The target is L-rhamnose mutarotase from Microbacteriaceae, an enzyme that interconverts the anomers of rhamnose. The site combines a helical surface, neighbouring loops and a tryptophan on a strand.

Target sequence: MRVALHSMIIGGAVEGYVTHHADIPEELRVLFREAGIADWTIWRSGLHLFHLVECDDFAHAMSIVQPHPANERWQRNIGRFVDGFFGPDGEVAFSPIERVWSMKGQLSGSE

Starting nanobody: QVQLVESGGGLVQAGGSLRLSCAASGFTFPNGITAWFRRAPGKEREFVAAIISPRGRTYYADSVKGRFTISRDHAKNTVSLQMNSLRPEDTAVYYCAATWNYFINIPKESDYKYWGQGTRVTVSA

Predicted complex (target, then binder):
């Protein structure tokens, strides 16, 4: 499945975020793979970050990742640059944003 | 290693004010999310307010908006909850909670890793 997320960088923190995120720890990469995350890509526009996560089951993957010490060490490190996550209605929440349209989704559902 | 200690609870008459404080060790408020939760007698613990470091964005339960204010003091490494216009239904044990994890739902108590032992607030009619 593909999941989209939206997060924000704190004003003035773009360079710090990009530099620190250029090479994430091996322990975190291993954790993501073991949790069933096949890929995680982040794009930036100004202070906005857009995430695409490819995984088997996002809720299950996050149930493994969220409490893990490797993630906590990473969040401590990167958290000084981050302003949090925003849900589909723009509220502060770690929640997938709304998929409005998918070309593959339309083709599969046209039966 | 992380310790959160609440203070400032007590007895107050309806319409009164109290200021709760949460002091932290092993956790620094330039990072992470700090929240207040409360538990009334015989009820489930419920979300009250949160502050998201480092920018200090705030989030409130509808029942306390306009009456309660969450704030932080980086120099003292504390987070405070100013409670104004108190009502008997605000009677509860108030808990400070914290996490470094931004992969959480702010009102969801199970997503917070670190908790204080609570401070009691009693609002009399």
């Amino acid at each position: 499945m593909r999941v989209a997320l939206h997060s924000m960088i704190i004003g003035g923190a773009v360079e710090g975020y990009v530099t620190h995120h250029a090479d994430i720890p091996e322990e975190l990469r291993v954790l993501f793979r073991e949790a069933g995350i096949a890929d995680w890509t982040i794009w930036r526009s100004g202070l906005h970050l857009f995430h695409l996560v490819e995984c088997d089951d996002f809720a299950h993957a996050m149930s493994i990742v969220q409490p893990h010490p490797a993630n906590e060490r990473w969040q401590r490190n990167i958290g000084r640059f981050v302003d949090g996550f925003f849900g589909p209605d723009g509220e502060v929440a770690f929640s997938p944003i709304e998929r409005v349209w998918s070309m593959k989704g339309q083709l599969s559902g046209s039966e | 290693q992380v310790q959160l200690v609440e203070s400032g609870g007590g007895l107050v008459q309806a319409g009164g004010s109290l200021r709760l404080s949460c002091a932290a060790s092993g956790f620094t408020f330039p990072n992470g999310i700090t929240a207040w939760f409360r538990r009334a007698p015989g009820k489930e613990r419920e979300f009250v307010a949160a502050i998201i470091s480092p920018r200090g964005r705030t989030y409130y339960a509808d029942s306390v908006k306009g009456r309660f204010t969450i704030s932080r003091d980086h120099a003292k490494n504390t987070v405070s909850l100013q409670m104004n216009s108190l009502r008997p239904e605000d009677t509860a044990v108030y808990y400070c909670a914290a996490t470094w994890n931004y992969f959480i739902n702010i009102p969801k108590e199970s997503d917070y890793k670190y908790w204080g032992q609570g401070t009691r607030v009693t609002v009399s009619a």

All structures and binding outcomes here are computed, not measured. Numbering runs sequentially along each chain.

Initially, the binder's CDR3 loop sets W100, Y102 and F103 against the target, while R55 and R57 in CDR2 form salt bridges with target D83. Each trial mutates the current lead, at first the starting nanobody, and only improvements carry forward.

Is Y102->W/I106->E predicted to make a worse binder than the current lead? Yes, a worse one. Binder Y102 lies against target G79, V82, G84 and F85, and binder I106 against target V92. The variant cannot be placed reliably, so crowding by tryptophan and a charge beside valine are only possible causes.

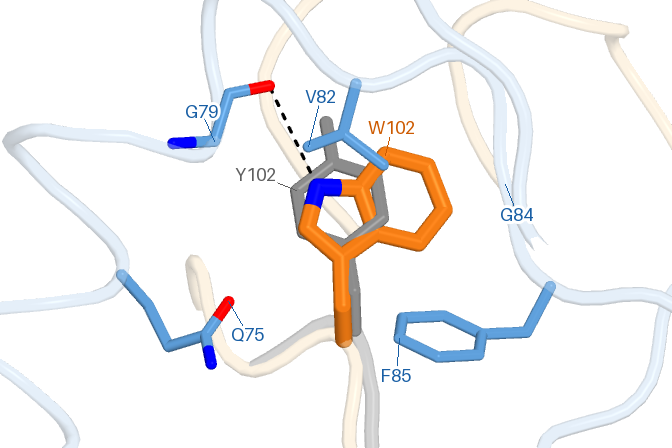
Y102->W beside target G79, V82 and F85, with the old side chain gray, the new one orange and the target blue. In every panel, a dashed line is a polar contact in that particular model; the discussion ignores those that don't recur across predictions.

Does R55->F/I104->F compromise predicted recognition of the target? Yes, severely. Phenylalanine cannot reproduce the salt bridge to target D83. Binder I104 bonds to target F94 through its backbone, which a bulkier side chain might displace, although the new contacts are uncertain.

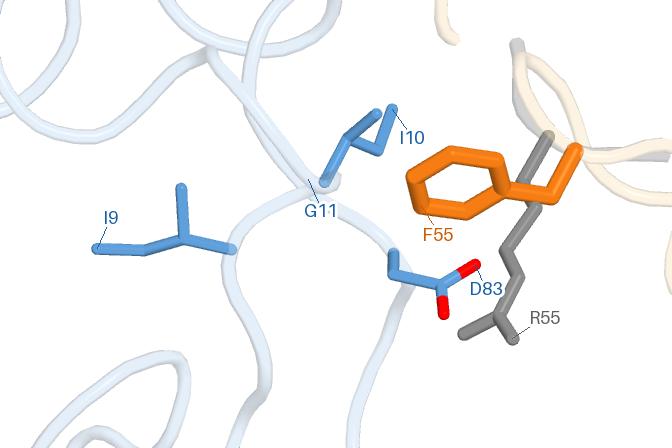
R55->F, overlaid on the earlier pose, near target I10 and D83.

Consider N101->G/F103->V. Does it raise, lower or preserve predicted binding? It lowers it sharply. Binder N101 hydrogen-bonds to the target's Q66 backbone, and binder F103 nestles among target W40, V65, N71, Q75, F85 and F94. No dependable arrangement emerges, but valine probably underfills this aromatic pocket, and glycine may loosen the loop.

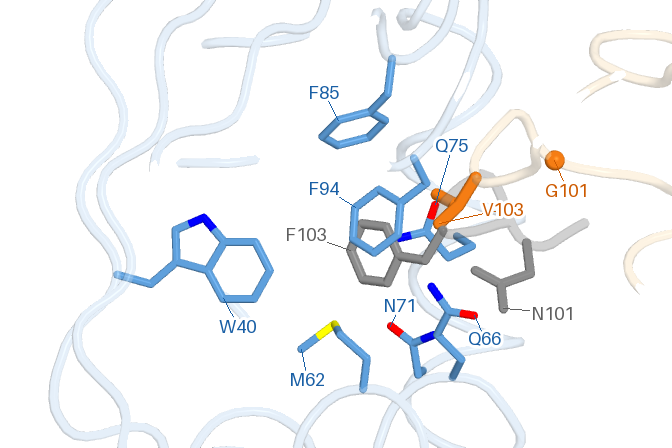
N101->G/F103->V with target W40, Q66, F85 and F94.

Does R57->K/Y102->N/F103->W/D111->Q leave modelled binding better or worse? Far worse. Lysine keeps the charge facing target D83, and binder D111 only grazes target Q66. Suspicion therefore falls on the two altered aromatics, though the variant's position is unresolved.

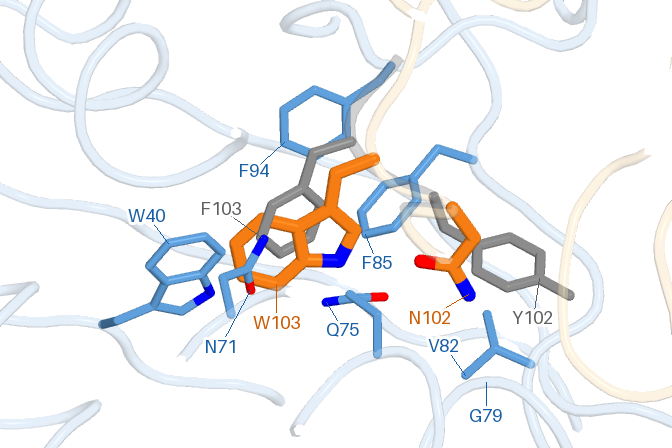
Y102->N/F103->W with target W40, V82, F85 and F94.

Would the N31->R/R55->Y/Y102->F/Y114->K variant be expected to bind better or worse? Worse. Binder F102 retains the tyrosine's packing and R31 rests on target R80, but the salt bridge from 55 to target D83 and hydrogen bond from 114 to target E72 disappear. So does binder I104's backbone bond to target F94. These losses plausibly outweigh the gains.

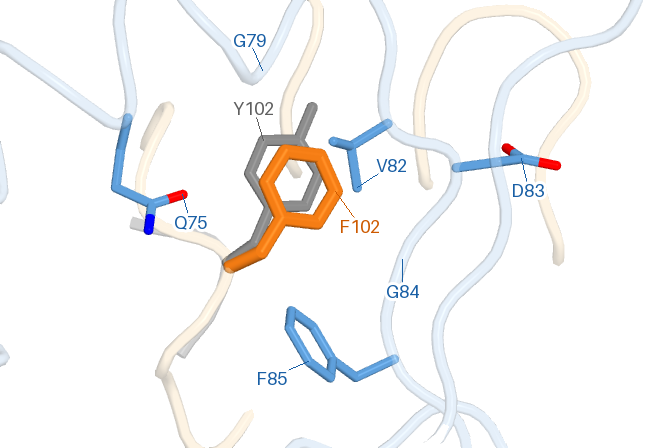
Y102->F with target Q75, G79, V82 and F85.

Is R57->K/W100->S neutral for predicted binding? No, it is highly detrimental. Binder W100 spreads over target E72 and R76, a surface serine is probably too small to cover. Without a trustworthy model of the complex, the lysine's share remains unknown.

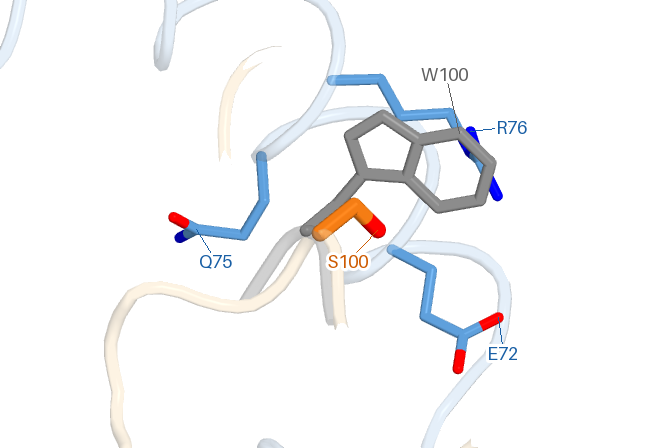
W100->S with target E72, Q75 and R76.

Is the nanobody expected to bind worse after Y102->H/F103->V? Yes, much worse. Both side chains flanking target F85 shrink, suggesting lost hydrophobic packing, although where they settle is unclear.

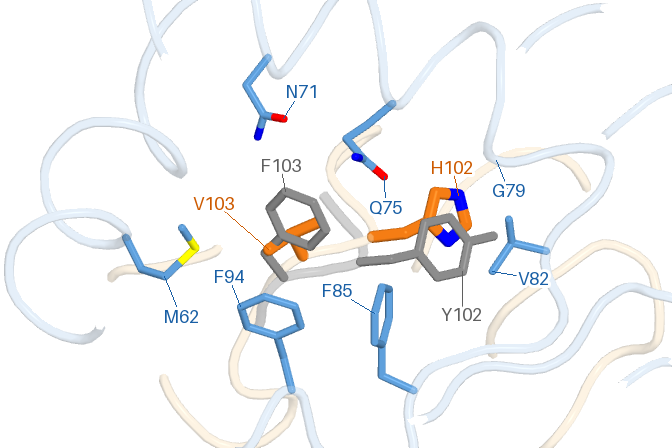
Y102->H/F103->V with target G79, V82, F85 and F94.

Does Y102->R/N105->D/I106->N/Y114->N compromise modelled recognition? Yes, greatly. Charged or polar groups replace the binder's ring against target V82 and its isoleucine against target V92, while the shorter residue 114 may miss target E72. The variant has no reliable placement to test these ideas against.

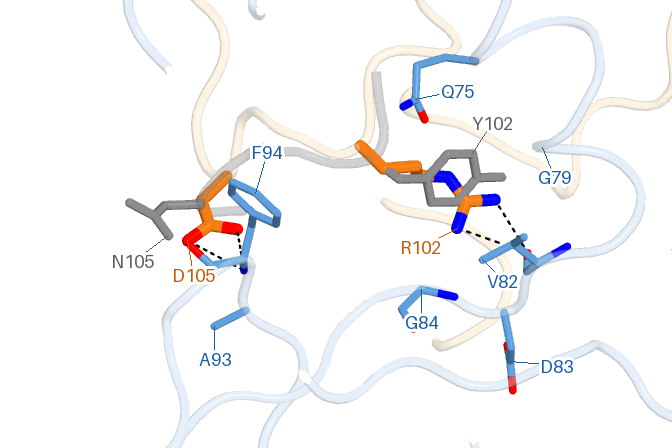
Y102->R/N105->D with target V82, D83, A93 and F94.

Consider P54->I/N101->R/F103->Y/I104->L. Does predicted binding rise, fall or hold? It falls steeply. Binder P54 touches target I10 and R80, and the other mutations alter three CDR3 contact residues. Tyrosine's hydroxyl may fit poorly near target W40, but the uncertain structure singles out no cause.

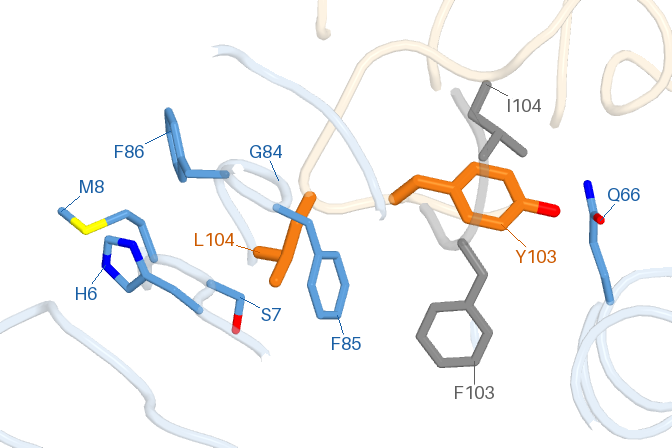
F103->Y/I104->L, overlaid on the earlier pose, near target Q66, F85 and F86.

Does N31->Q/W100->D leave computed binding better or worse? Worse. Binder N31 only brushes the target, whereas aspartate at 100 removes a broad ring and brings negative charge toward target E72. Repulsion is plausible, though the new contacts are unresolved.

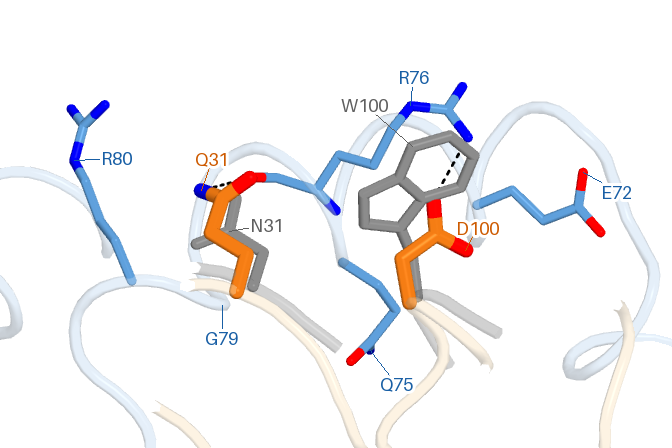
N31->Q/W100->D with target E72, R76 and R80.

Would P30->E/R55->S/W100->Y/Y102->F be predicted to bind better or worse? Better, and it becomes the current lead. Binder S55 replaces the salt bridge with a hydrogen bond to target D83 and also touches target I10. Binder Y100 and F102 preserve their predecessors' packing, suggesting these rings suffice, while E30 makes no lasting contact. Binder Y59 takes over from I52 against target V92. No single mutation can claim the gain.

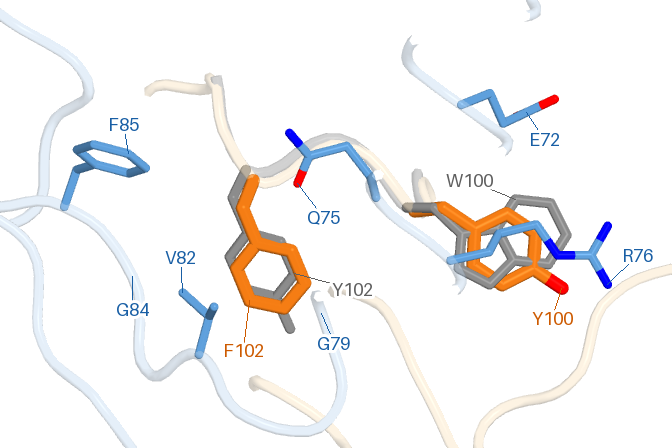
W100->Y/Y102->F with target E72, R76, V82 and F85.

Is P54->A/R57->S neutral for modelled binding? No, it is beneficial, and both mutations carry forward. Binder A54 keeps contact with target R80 but releases target I10, and binder S57 exchanges a salt bridge for a hydrogen bond to target D83. Short serine may cost less to immobilize than flexible arginine, though the contacts alone do not explain the gain.

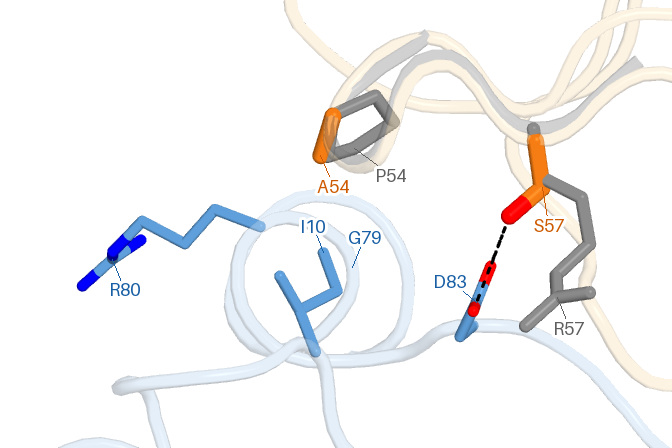
P54->A/R57->S with target I10, R80 and D83.

Is S55->G/N101->D/F102->L/F103->W predicted to make a worse binder? Yes, far worse. Binder G55 loses the hydrogen bond to target D83, and leucine at 102 keeps only target V82 of its packing partners. Binder W103 reaches additional target residues, including F32 and M62, so touching more of the pocket does not rescue this combination.

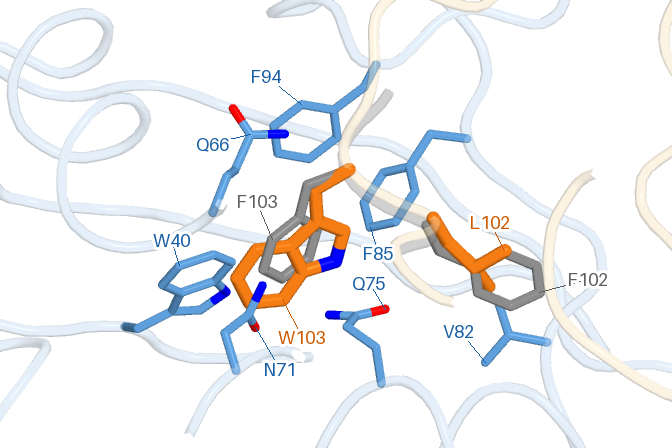
F102->L/F103->W with target W40, V82, F85 and F94.

Does A54->F/F103->H compromise computed recognition? Yes, badly. Binder H103 hydrogen-bonds to target Q75 but stops packing against target V65, Q66 and N71, suggesting a smaller polar ring suits this pocket poorly. Binder F54 adds contact with target G79, while binder N31 loses its hold on target R76 and R80, so either mutation could contribute.

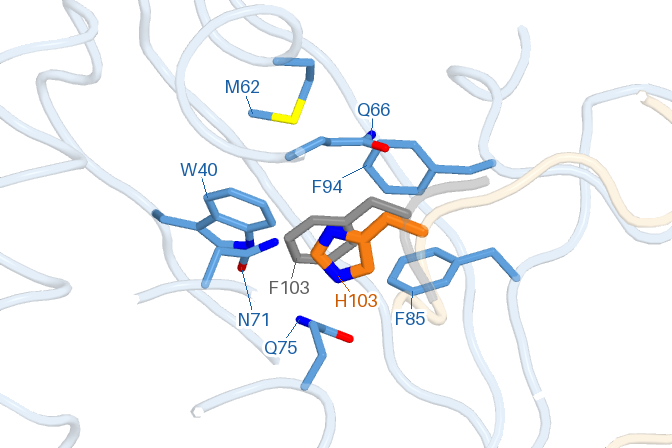
F103->H with target W40, Q75, F85 and F94.

Consider S53->T/P107->K. Does it raise, lower or preserve expected binding? It raises it, and the variant becomes the current lead. Neither position contacts the target steadily, before or after. However, binder I106 gains a backbone hydrogen bond with target V92, despite some lost packing elsewhere. Removing the adjacent proline may let the backbone align with the target loop, but threonine's role cannot be separated.

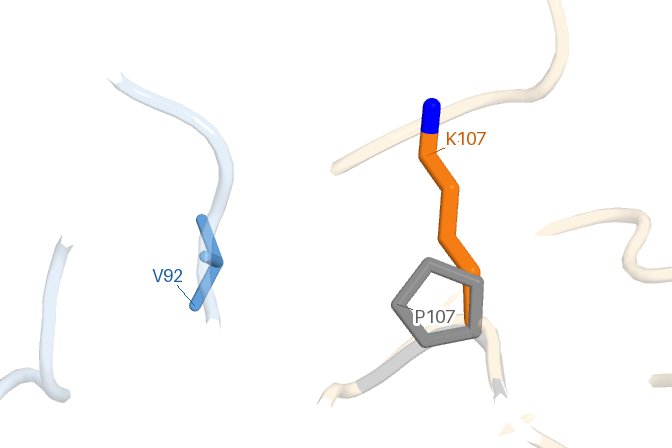
P107->K with target V92.

Does S55->K/N105->F leave predicted binding better or worse? Much worse. Binder K55 forms a salt bridge with target D83, and binder F105 extends its packing from target A93 to F94 and S95. These apparently favorable contacts do not explain the result.

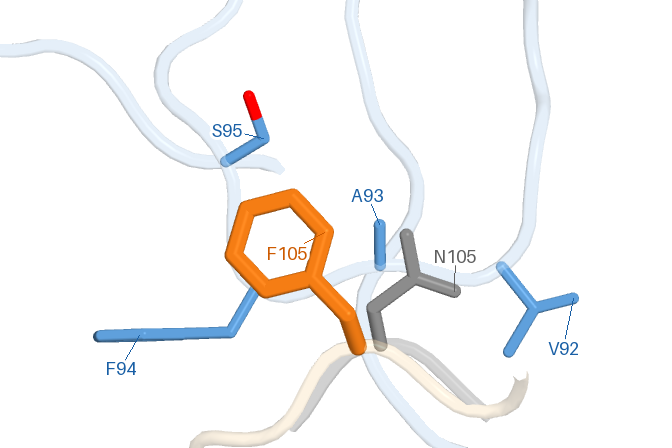
N105->F with target A93, F94 and S95.

Would S57->H/I106->F be expected to bind better or worse? Worse. Binder H57 still hydrogen-bonds to target D83. Binder F106 still touches target V92 but loses the backbone bond, and binder N105 slips off target A93. The larger ring may push this segment out of alignment.

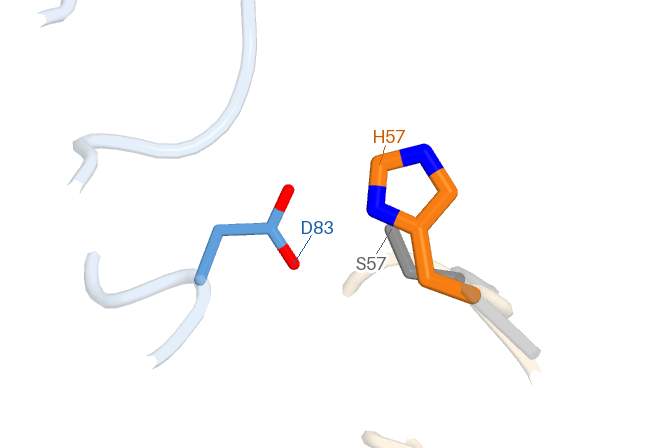
S57->H with target D83.

The best design combines P30->E/S53->T/P54->A/R55->S/R57->S/W100->Y/Y102->F/P107->K. It is predicted to bind far better than the starting nanobody, with a confidently modelled interface.

Final sequence: QVQLVESGGGLVQAGGSLRLSCAASGFTFENGITAWFRRAPGKEREFVAAIITASGSTYYADSVKGRFTISRDHAKNTVSLQMNSLRPEDTAVYYCAATYNFFINIKKESDYKYWGQGTRVTVSA

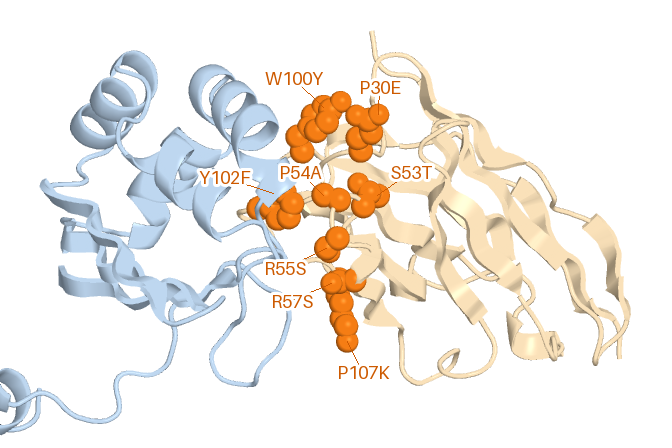
The final complex, with the target pale blue, the binder pale orange and mutated side chains as orange spheres.

The predictions favor an aromatic core in the binder's CDR3: tyrosine at 100 against target R76, phenylalanine at 102 across target G79, V82, G84 and F85, and phenylalanine at 103 beside target W40 and F94. Around it, they favor isoleucines at 104 and 106, backbone-bonded to target F94 and V92, and small hydrogen-bond donors at 55 and 57 facing target D83. Binder K113 and Y114 remain as polar partners for target E72.

They disfavor replacing binder F103, putting nonaromatic residues at 100 or 102, and disturbing the backbone pairing. Because every trial combines mutations, these preferences are inferences, and added contacts or salt bridges alone do not ensure better predicted binding.